Student: The target is a bacterial CBS domain-containing protein: MICPTCGHDNIPGVDECASCLASLSQEGFPTPTTGAHHIIMTDPISALDPPPPVCVSPETSLAGAISELRRHNVGALLVTDADGKLAGIFTERDVLYKVAGQAQDMAAIPVSQVMTPNPTALRADVPIAHALHLMALHGFRHIPIVDEDGRPQGITSFRGMVQFIGTNIVPAAAQ

The starting minibinder is: DPADELIEFFKFLFKMLAPPNDEVAQHKMERFLEKLEEYKAEGISPKEILELMIDFLEKFFEANQ

Predicted structure:
């Protein structure tokens, strides 16, 4: 039985995931009338229609990468290699915690030196619950979405995901 | 009731996101839920409830990373 939250393959009939301890029995969950629970557990990430990512090369300078964050008004960039495959992620948090207040030449330092290399990424067909689990477990604010060849298809954020779910599953009549 | 659906959605997210043995996080959650119920009783819109939920969860993530 595949845990919809973390993707771990559990023995059929267990009531908790062996990996993440999420309930698999559905007992104790809020009322079955909650559309949010259904969407989170069953709908794929593709249902969120994540926006296309802003991508840069590993050689892009920190100054250039920060400019791209501001120009596109996004919280994260994806870094792609020469083959167009996902190599890293660079975020506003990286600017705040790794760049701000450092005595360094931002025009001379490549984003590859500061980025998170080989970030955890998901396929568009996995349940939304899996993305929320990774965000909770690792503190990720953004998760890259890639195809089977490792090429970026999109990027999802915690804010965008919760906002989408909240506005679209607060009973269809409430929108 | 859309506000009730959002509050249940928030409870579900909190169960997924918070360590079960973090007493500070549990206390903050309980206080926030009390405020949401008060605001709901005062007639705050479901849209405003959703924005309050998102703001709380984002601050919670910052505090617990």

All structures and binding effects discussed here are predicted by computation rather than measured in a laboratory.

The first candidate is M16V/E62D. In the binder's first helix, M16 rests against target A129 and L132, while E62, in the C-terminal loop, grazes target R141. What happens?

Tutor: The modelled interface improves, and this becomes the incumbent, the design that further mutations build on. V16 only brushes target A136, but D62 forms a salt bridge with target R141, and binder F61 gains contact with target G139. The charge pair may explain the gain, though the two mutations cannot be judged separately.

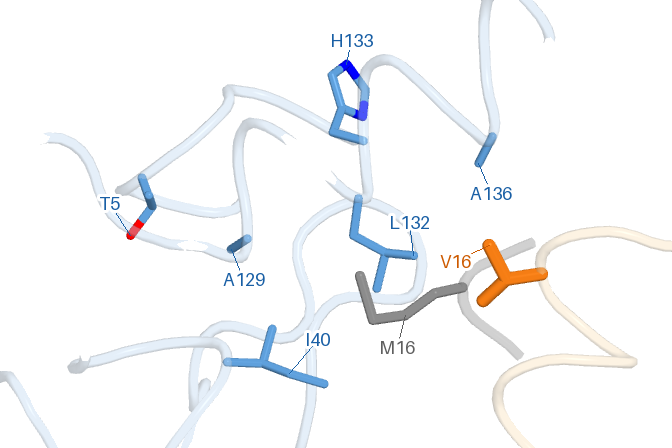
M16V near target A129, L132 and A136, with the old side chain gray, the new one orange and target residues blue. In every panel, a dashed line is a polar contact in that particular model; some don't hold up in repeat predictions, and the text doesn't count them.

Student: Binder L50, in the third helix, lies against target G166. What does L50P do?

Tutor: The predicted effect is neutral, so the incumbent stays. P50 still meets G166, while binder L6 loses target G166 and V170 and binder M53 picks up target V162. Proline usually strains a helix, so contacts gained elsewhere may be compensating.

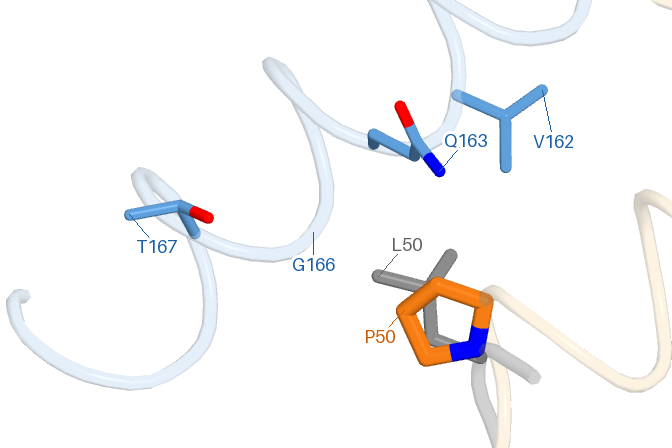
L50P beside target V162, Q163, G166 and T167.

Student: And P2K? That proline, at the start of the first helix, touches target V170.

Tutor: It gives a predicted loss and is dropped. K2 contacts target I169 and hydrogen-bonds to its backbone, but binder L6 loses target G166, and binder Q65 loses a backbone hydrogen bond to target R93. Those losses may outweigh the new bond.

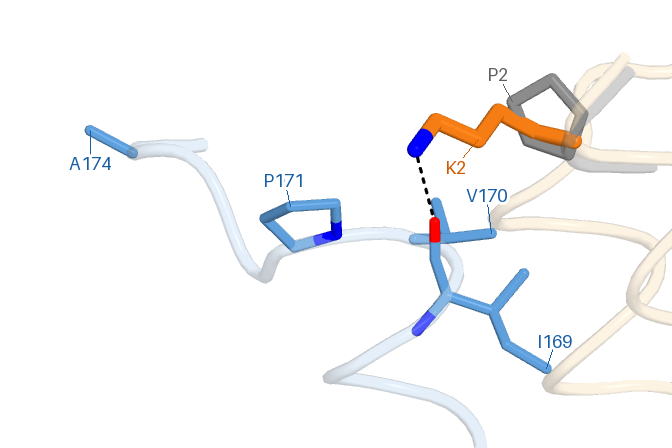
P2K with target I169, V170, P171 and A174.

Student: Binder L13, in the first helix, sits against target L132 and V162. How does L13V fare?

Tutor: The modelled interface deteriorates, and no reliable binding pose emerges. Valine is still hydrophobic, but it is shorter and less suited to a helix, so it may fail to span those two target residues.

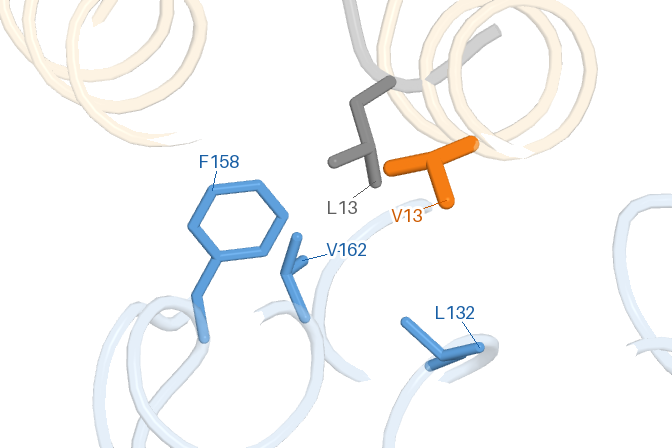
L13V among target L132, F158 and V162.

Student: L50I/E58K changes the leucine against target G166 and a third-helix glutamate that forms a salt bridge with target R159. What follows?

Tutor: A large predicted loss, with no dependable placement of the binder. Lysine would put a positive charge beside the target's arginine, a plausible cause, but the branched isoleucine could also contribute.

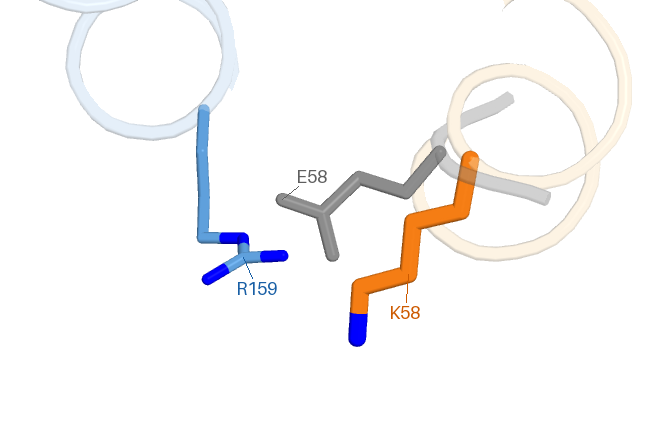
E58K and target R159.

Student: What about P46F/F61Y? In the third helix, P46 touches target V170, and F61 lies along target G139, F140 and R141.

Tutor: The predicted effect is strongly negative, and the pose is uncertain. Both mutations add bulk, and tyrosine brings a hydroxyl that needs a partner if buried. Either might disturb the fit.

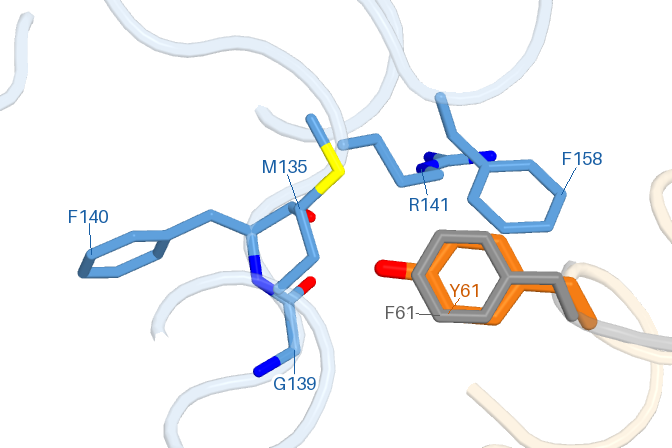
F61Y laid onto the earlier design's pose, near target G139, F140 and R141.

Student: P2R replaces the proline against target V170 with arginine. What is the result?

Tutor: The modelled interface is about as good as before, and the incumbent stays. R2 skims target T167, I169 and V170, and binder F61 loses target G139. The contacts do not clearly explain why arginine is tolerated when lysine is not.

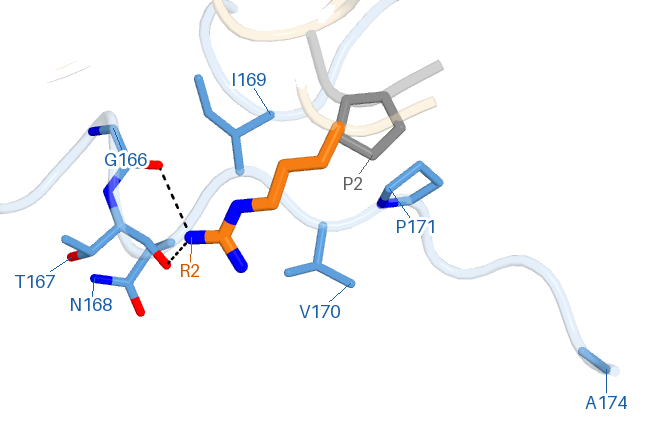
P2R near target T167, I169 and V170.

Student: What does F61S do, replacing the ring that meets target G139, F140 and R141?

Tutor: It brings a predicted loss. The pose shifts, and S61 makes only faint contact with target R93 and R141. Binder D62 loses its salt bridge, and binder L17 leaves target A136. The ring probably helps seat this end of the incumbent.

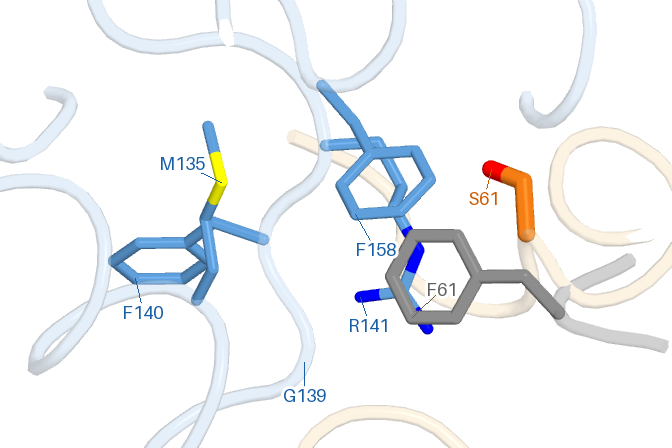
F61S with target M135, G139, F140, R141 and F158.

Student: How about L50K, at the leucine facing target G166?

Tutor: The modelled interface deteriorates sharply, leaving no trustworthy pose. Glycine has no side chain, so a neighbor can lie close against the target helix there. Burying a charge in such a spot is probably costly, whereas nonpolar proline is tolerated.

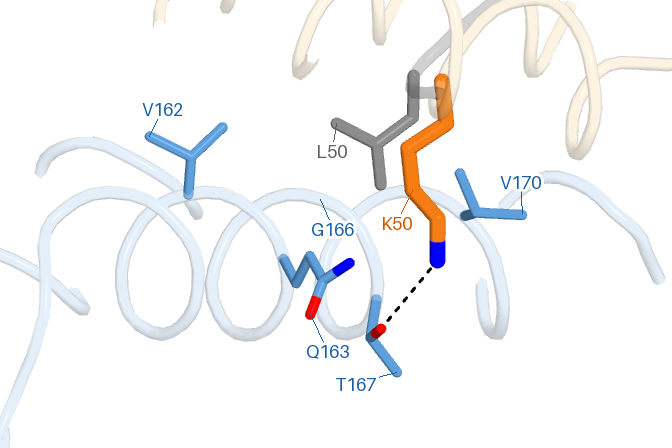
L50K beside target V162, Q163, G166 and V170.

Student: L13A puts alanine where leucine meets target L132 and V162. How does that compare with the incumbent?

Tutor: The predicted loss is large, and the binder cannot be placed with confidence. Valine hurts here and the smaller alanine hurts more, which suggests that this hydrophobic patch needs leucine's reach.

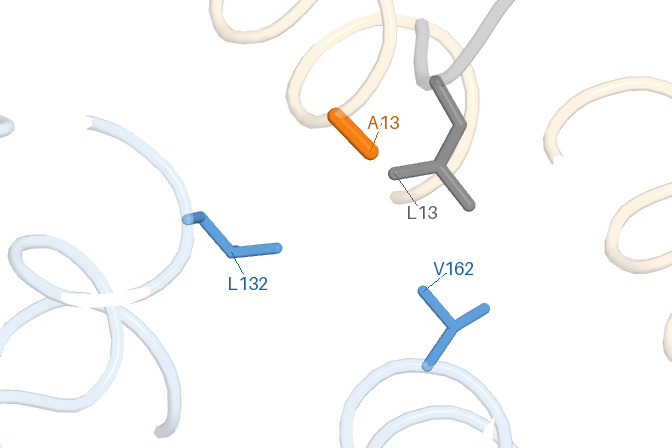
L13A with target L132 and V162.

Student: And P2G, which removes the proline ring from beside target V170?

Tutor: The predicted effect is positive, making this the incumbent, with V16 and D62 retained. G2 lightly brushes target V170 and P171, and binder L50 gains target Q163. A more flexible N-terminus may let the helices settle, although the contacts alone offer little explanation.

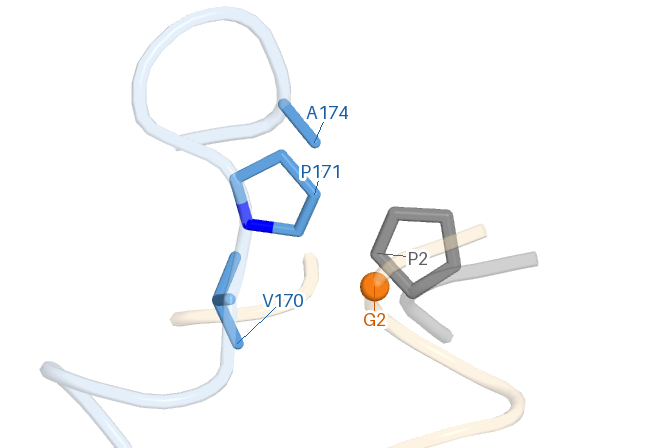
P2G near target V170, P171 and A174.

Student: Binder F9, in the first helix, nestles among target A36, V162, I165, G166 and I169. What comes of F9L?

Tutor: There is essentially no predicted change, so F9 stays. L9 keeps only target I165 and I169, while binder L13 gains contact with target L132. A smaller hydrophobic side chain apparently suffices here.

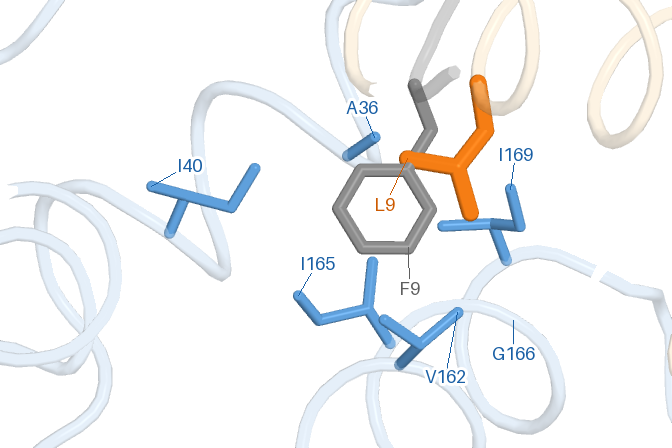
F9L among target A36, V162, I165, G166 and I169.

Student: The binder's terminal Q65 touches target R93 and G139. What about Q65D?

Tutor: The modelled interface deteriorates. D65 forms a salt bridge with R93 but no longer rests on G139, and binder F61 loses target R141. A charge pair at a mobile chain end may be worth less than the packing it displaces.

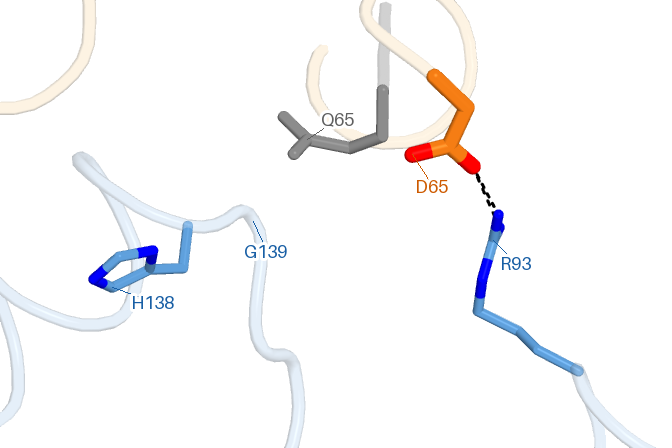
Q65D with target R93, H138 and G139.

Student: F9L/L50A changes both the ring beside target I165 and I169 and the leucine now touching target Q163 and G166. What happens?

Tutor: The predicted effect is strongly negative, with no credible pose. Since F9L alone is neutral, suspicion falls on L50A or on the combination. Both positions face the same target helix, and shrinking them together may leave it poorly covered.

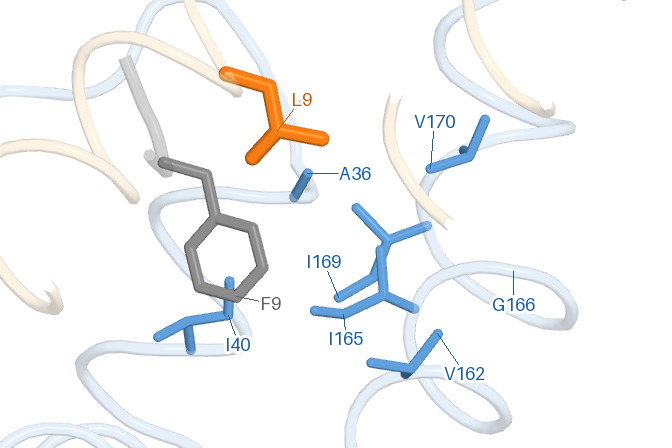
F9L near target A36, I40, V162, I165 and I169.

Student: In the first helix, L6 meets target G166, I169 and V170, and F12 meets target H37, I40 and L132. How does L6F/F12L do?

Tutor: A large predicted loss follows. The pose shifts, F6 keeps only target G166, and L12 lies against target F29, A36 and H37. Binder F9 also loses target A36 and I169. The binder's composition is unchanged, so where the bulk sits seems to matter, though neither mutation can be singled out.

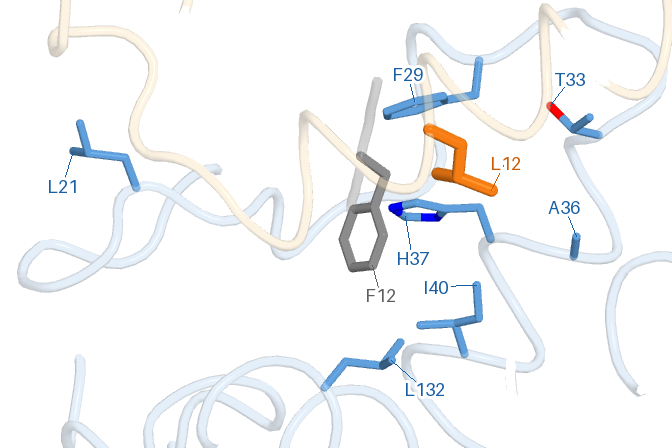
F12L with target F29, A36, H37, I40 and L132.

Student: What of E5M/D55Y? Binder E5, in the first helix, touches target I169, and binder D55, in the third, forms a salt bridge with target R159.

Tutor: The modelled interface deteriorates greatly. M5 reaches target I169 and P171, but Y55 finds no stable contact, and binder E58 loses its packing against R159. Disturbing the acidic partners of that arginine is a likely cause, but methionine's share is unknown.

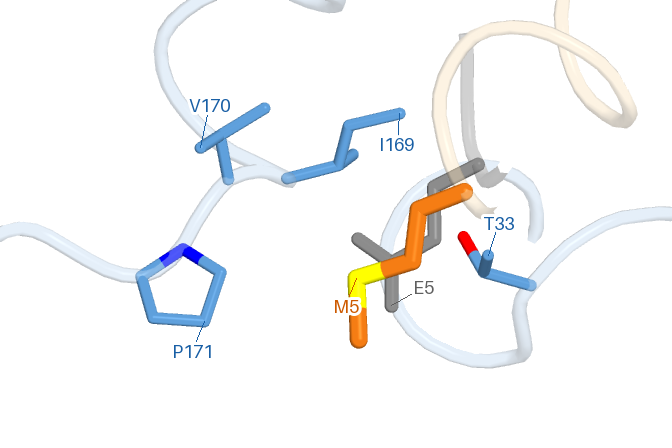
E5M near target T33, I169, V170 and P171.

Student: D62L puts leucine in place of the loop aspartate that pairs with target R141. What is the effect?

Tutor: It is a large predicted gain, and this candidate becomes the incumbent. The pose shifts, and L62 settles against target M135, G139 and F158 while its backbone hydrogen-bonds to R141. Binder E58 gains a backbone hydrogen bond to R141 too, and binder E51 hydrogen-bonds to target Q163. Leucine probably covers a hydrophobic patch that aspartate cannot use, while the arginine still finds polar partners.

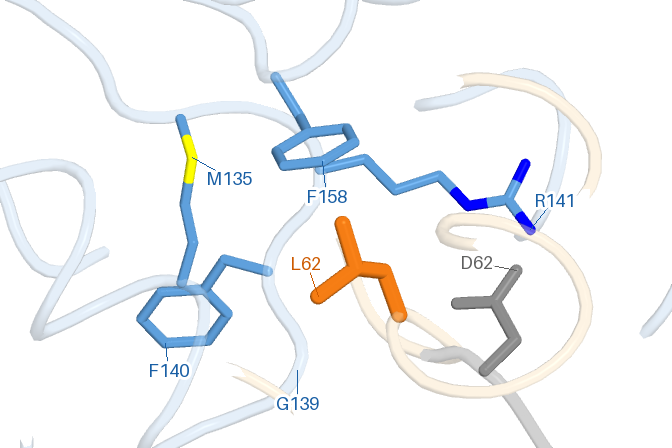
D62L, with the old binder laid onto the new pose, beside target M135, G139, R141 and F158.

Student: Binder G2 grazes target V170, P171 and A174, while F9 sits among target A36, V162, I165, G166 and I169. What does G2I/F9N do?

Tutor: The predicted effect is heavily negative, and no convincing pose is found. Polar asparagine probably suits this hydrophobic site much less than phenylalanine or leucine does, although replacing the glycine may add to the cost.

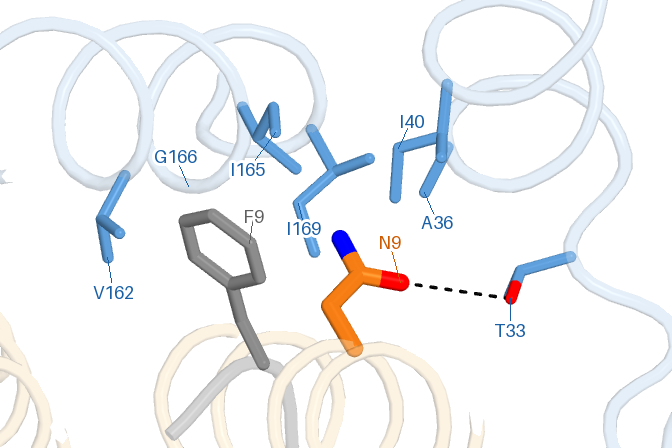
F9N among target A36, I40, V162, I165 and I169.

Student: And E5R/L17N? Binder E5 now just brushes target I169, and L17, farther along the first helix, contacts target A136 and F158.

Tutor: The predicted loss is large, with the binder's placement unresolved. Asparagine would put a polar amide against a nonpolar surface, which may be responsible, but the charge reversal at binder position 5 cannot be excluded.

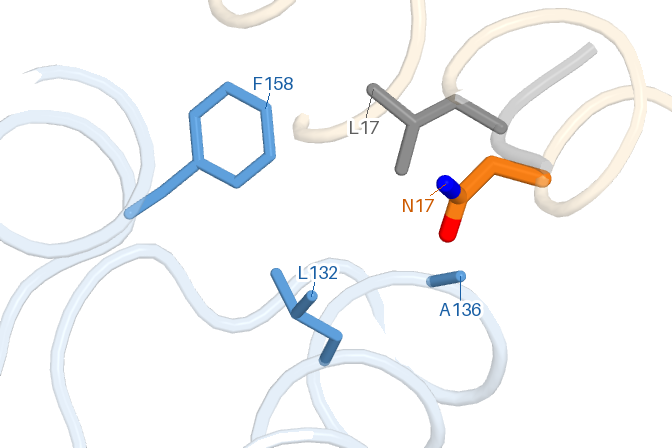
L17N with target L132, A136 and F158.

Student: Which design is best overall?

Tutor: The incumbent from D62L, which differs from the start by P2G/M16V/E62L. It shows a large predicted gain over the starting design, and its interface is modelled with confidence.

Its sequence is: DGADELIEFFKFLFKVLAPPNDEVAQHKMERFLEKLEEYKAEGISPKEILELMIDFLEKFFLANQ

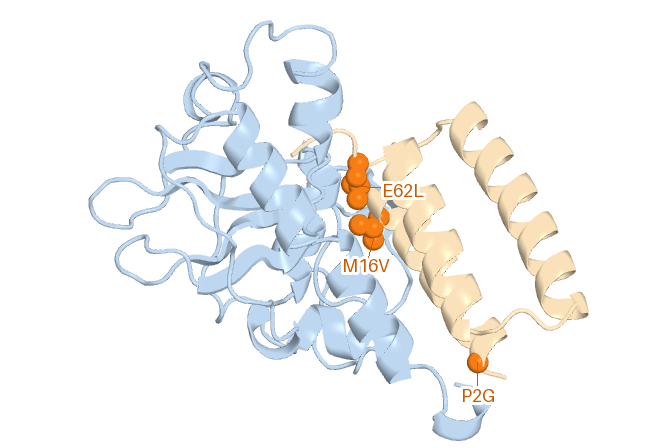
The whole final complex, with the target pale blue, the binder pale orange and side chains that differ from the start as orange spheres.

Student: What does this target want from a binder?

Tutor: The predictions favor a closely fitted hydrophobic face. On the binder's first helix, L6, F9, F12, L13 and L17 cover a target surface that includes I40, L132, F158, V162 and I169. Binder position 13 favors leucine over shorter side chains, while position 9 accepts leucine as a lone mutation. On the third helix, nonpolar L50, I54 and L57 follow the target helix from F158 to G166.

Beside that face, they favor acidic residues at binder positions 51, 55 and 58, around target R159. Glycine is preferred at binder position 2, and leucine at 62, against target M135 and F158. In the final model, binder residues 63 to 65 add backbone hydrogen bonds to target G139, R141 and H142.

The predictions argue against shortening binder L13 or putting lysine at position 50 and, in the earlier pose, against F61S and Q65D. Less certainly, because the mutations come in pairs, they disfavor polar residues at binder positions 9 and 17, swapping L6 with F12, and removing the acids at 55 and 58. A salt bridge alone is no guarantee of a predicted gain: where hydrophobic target surface lies within reach, covering it can count for more.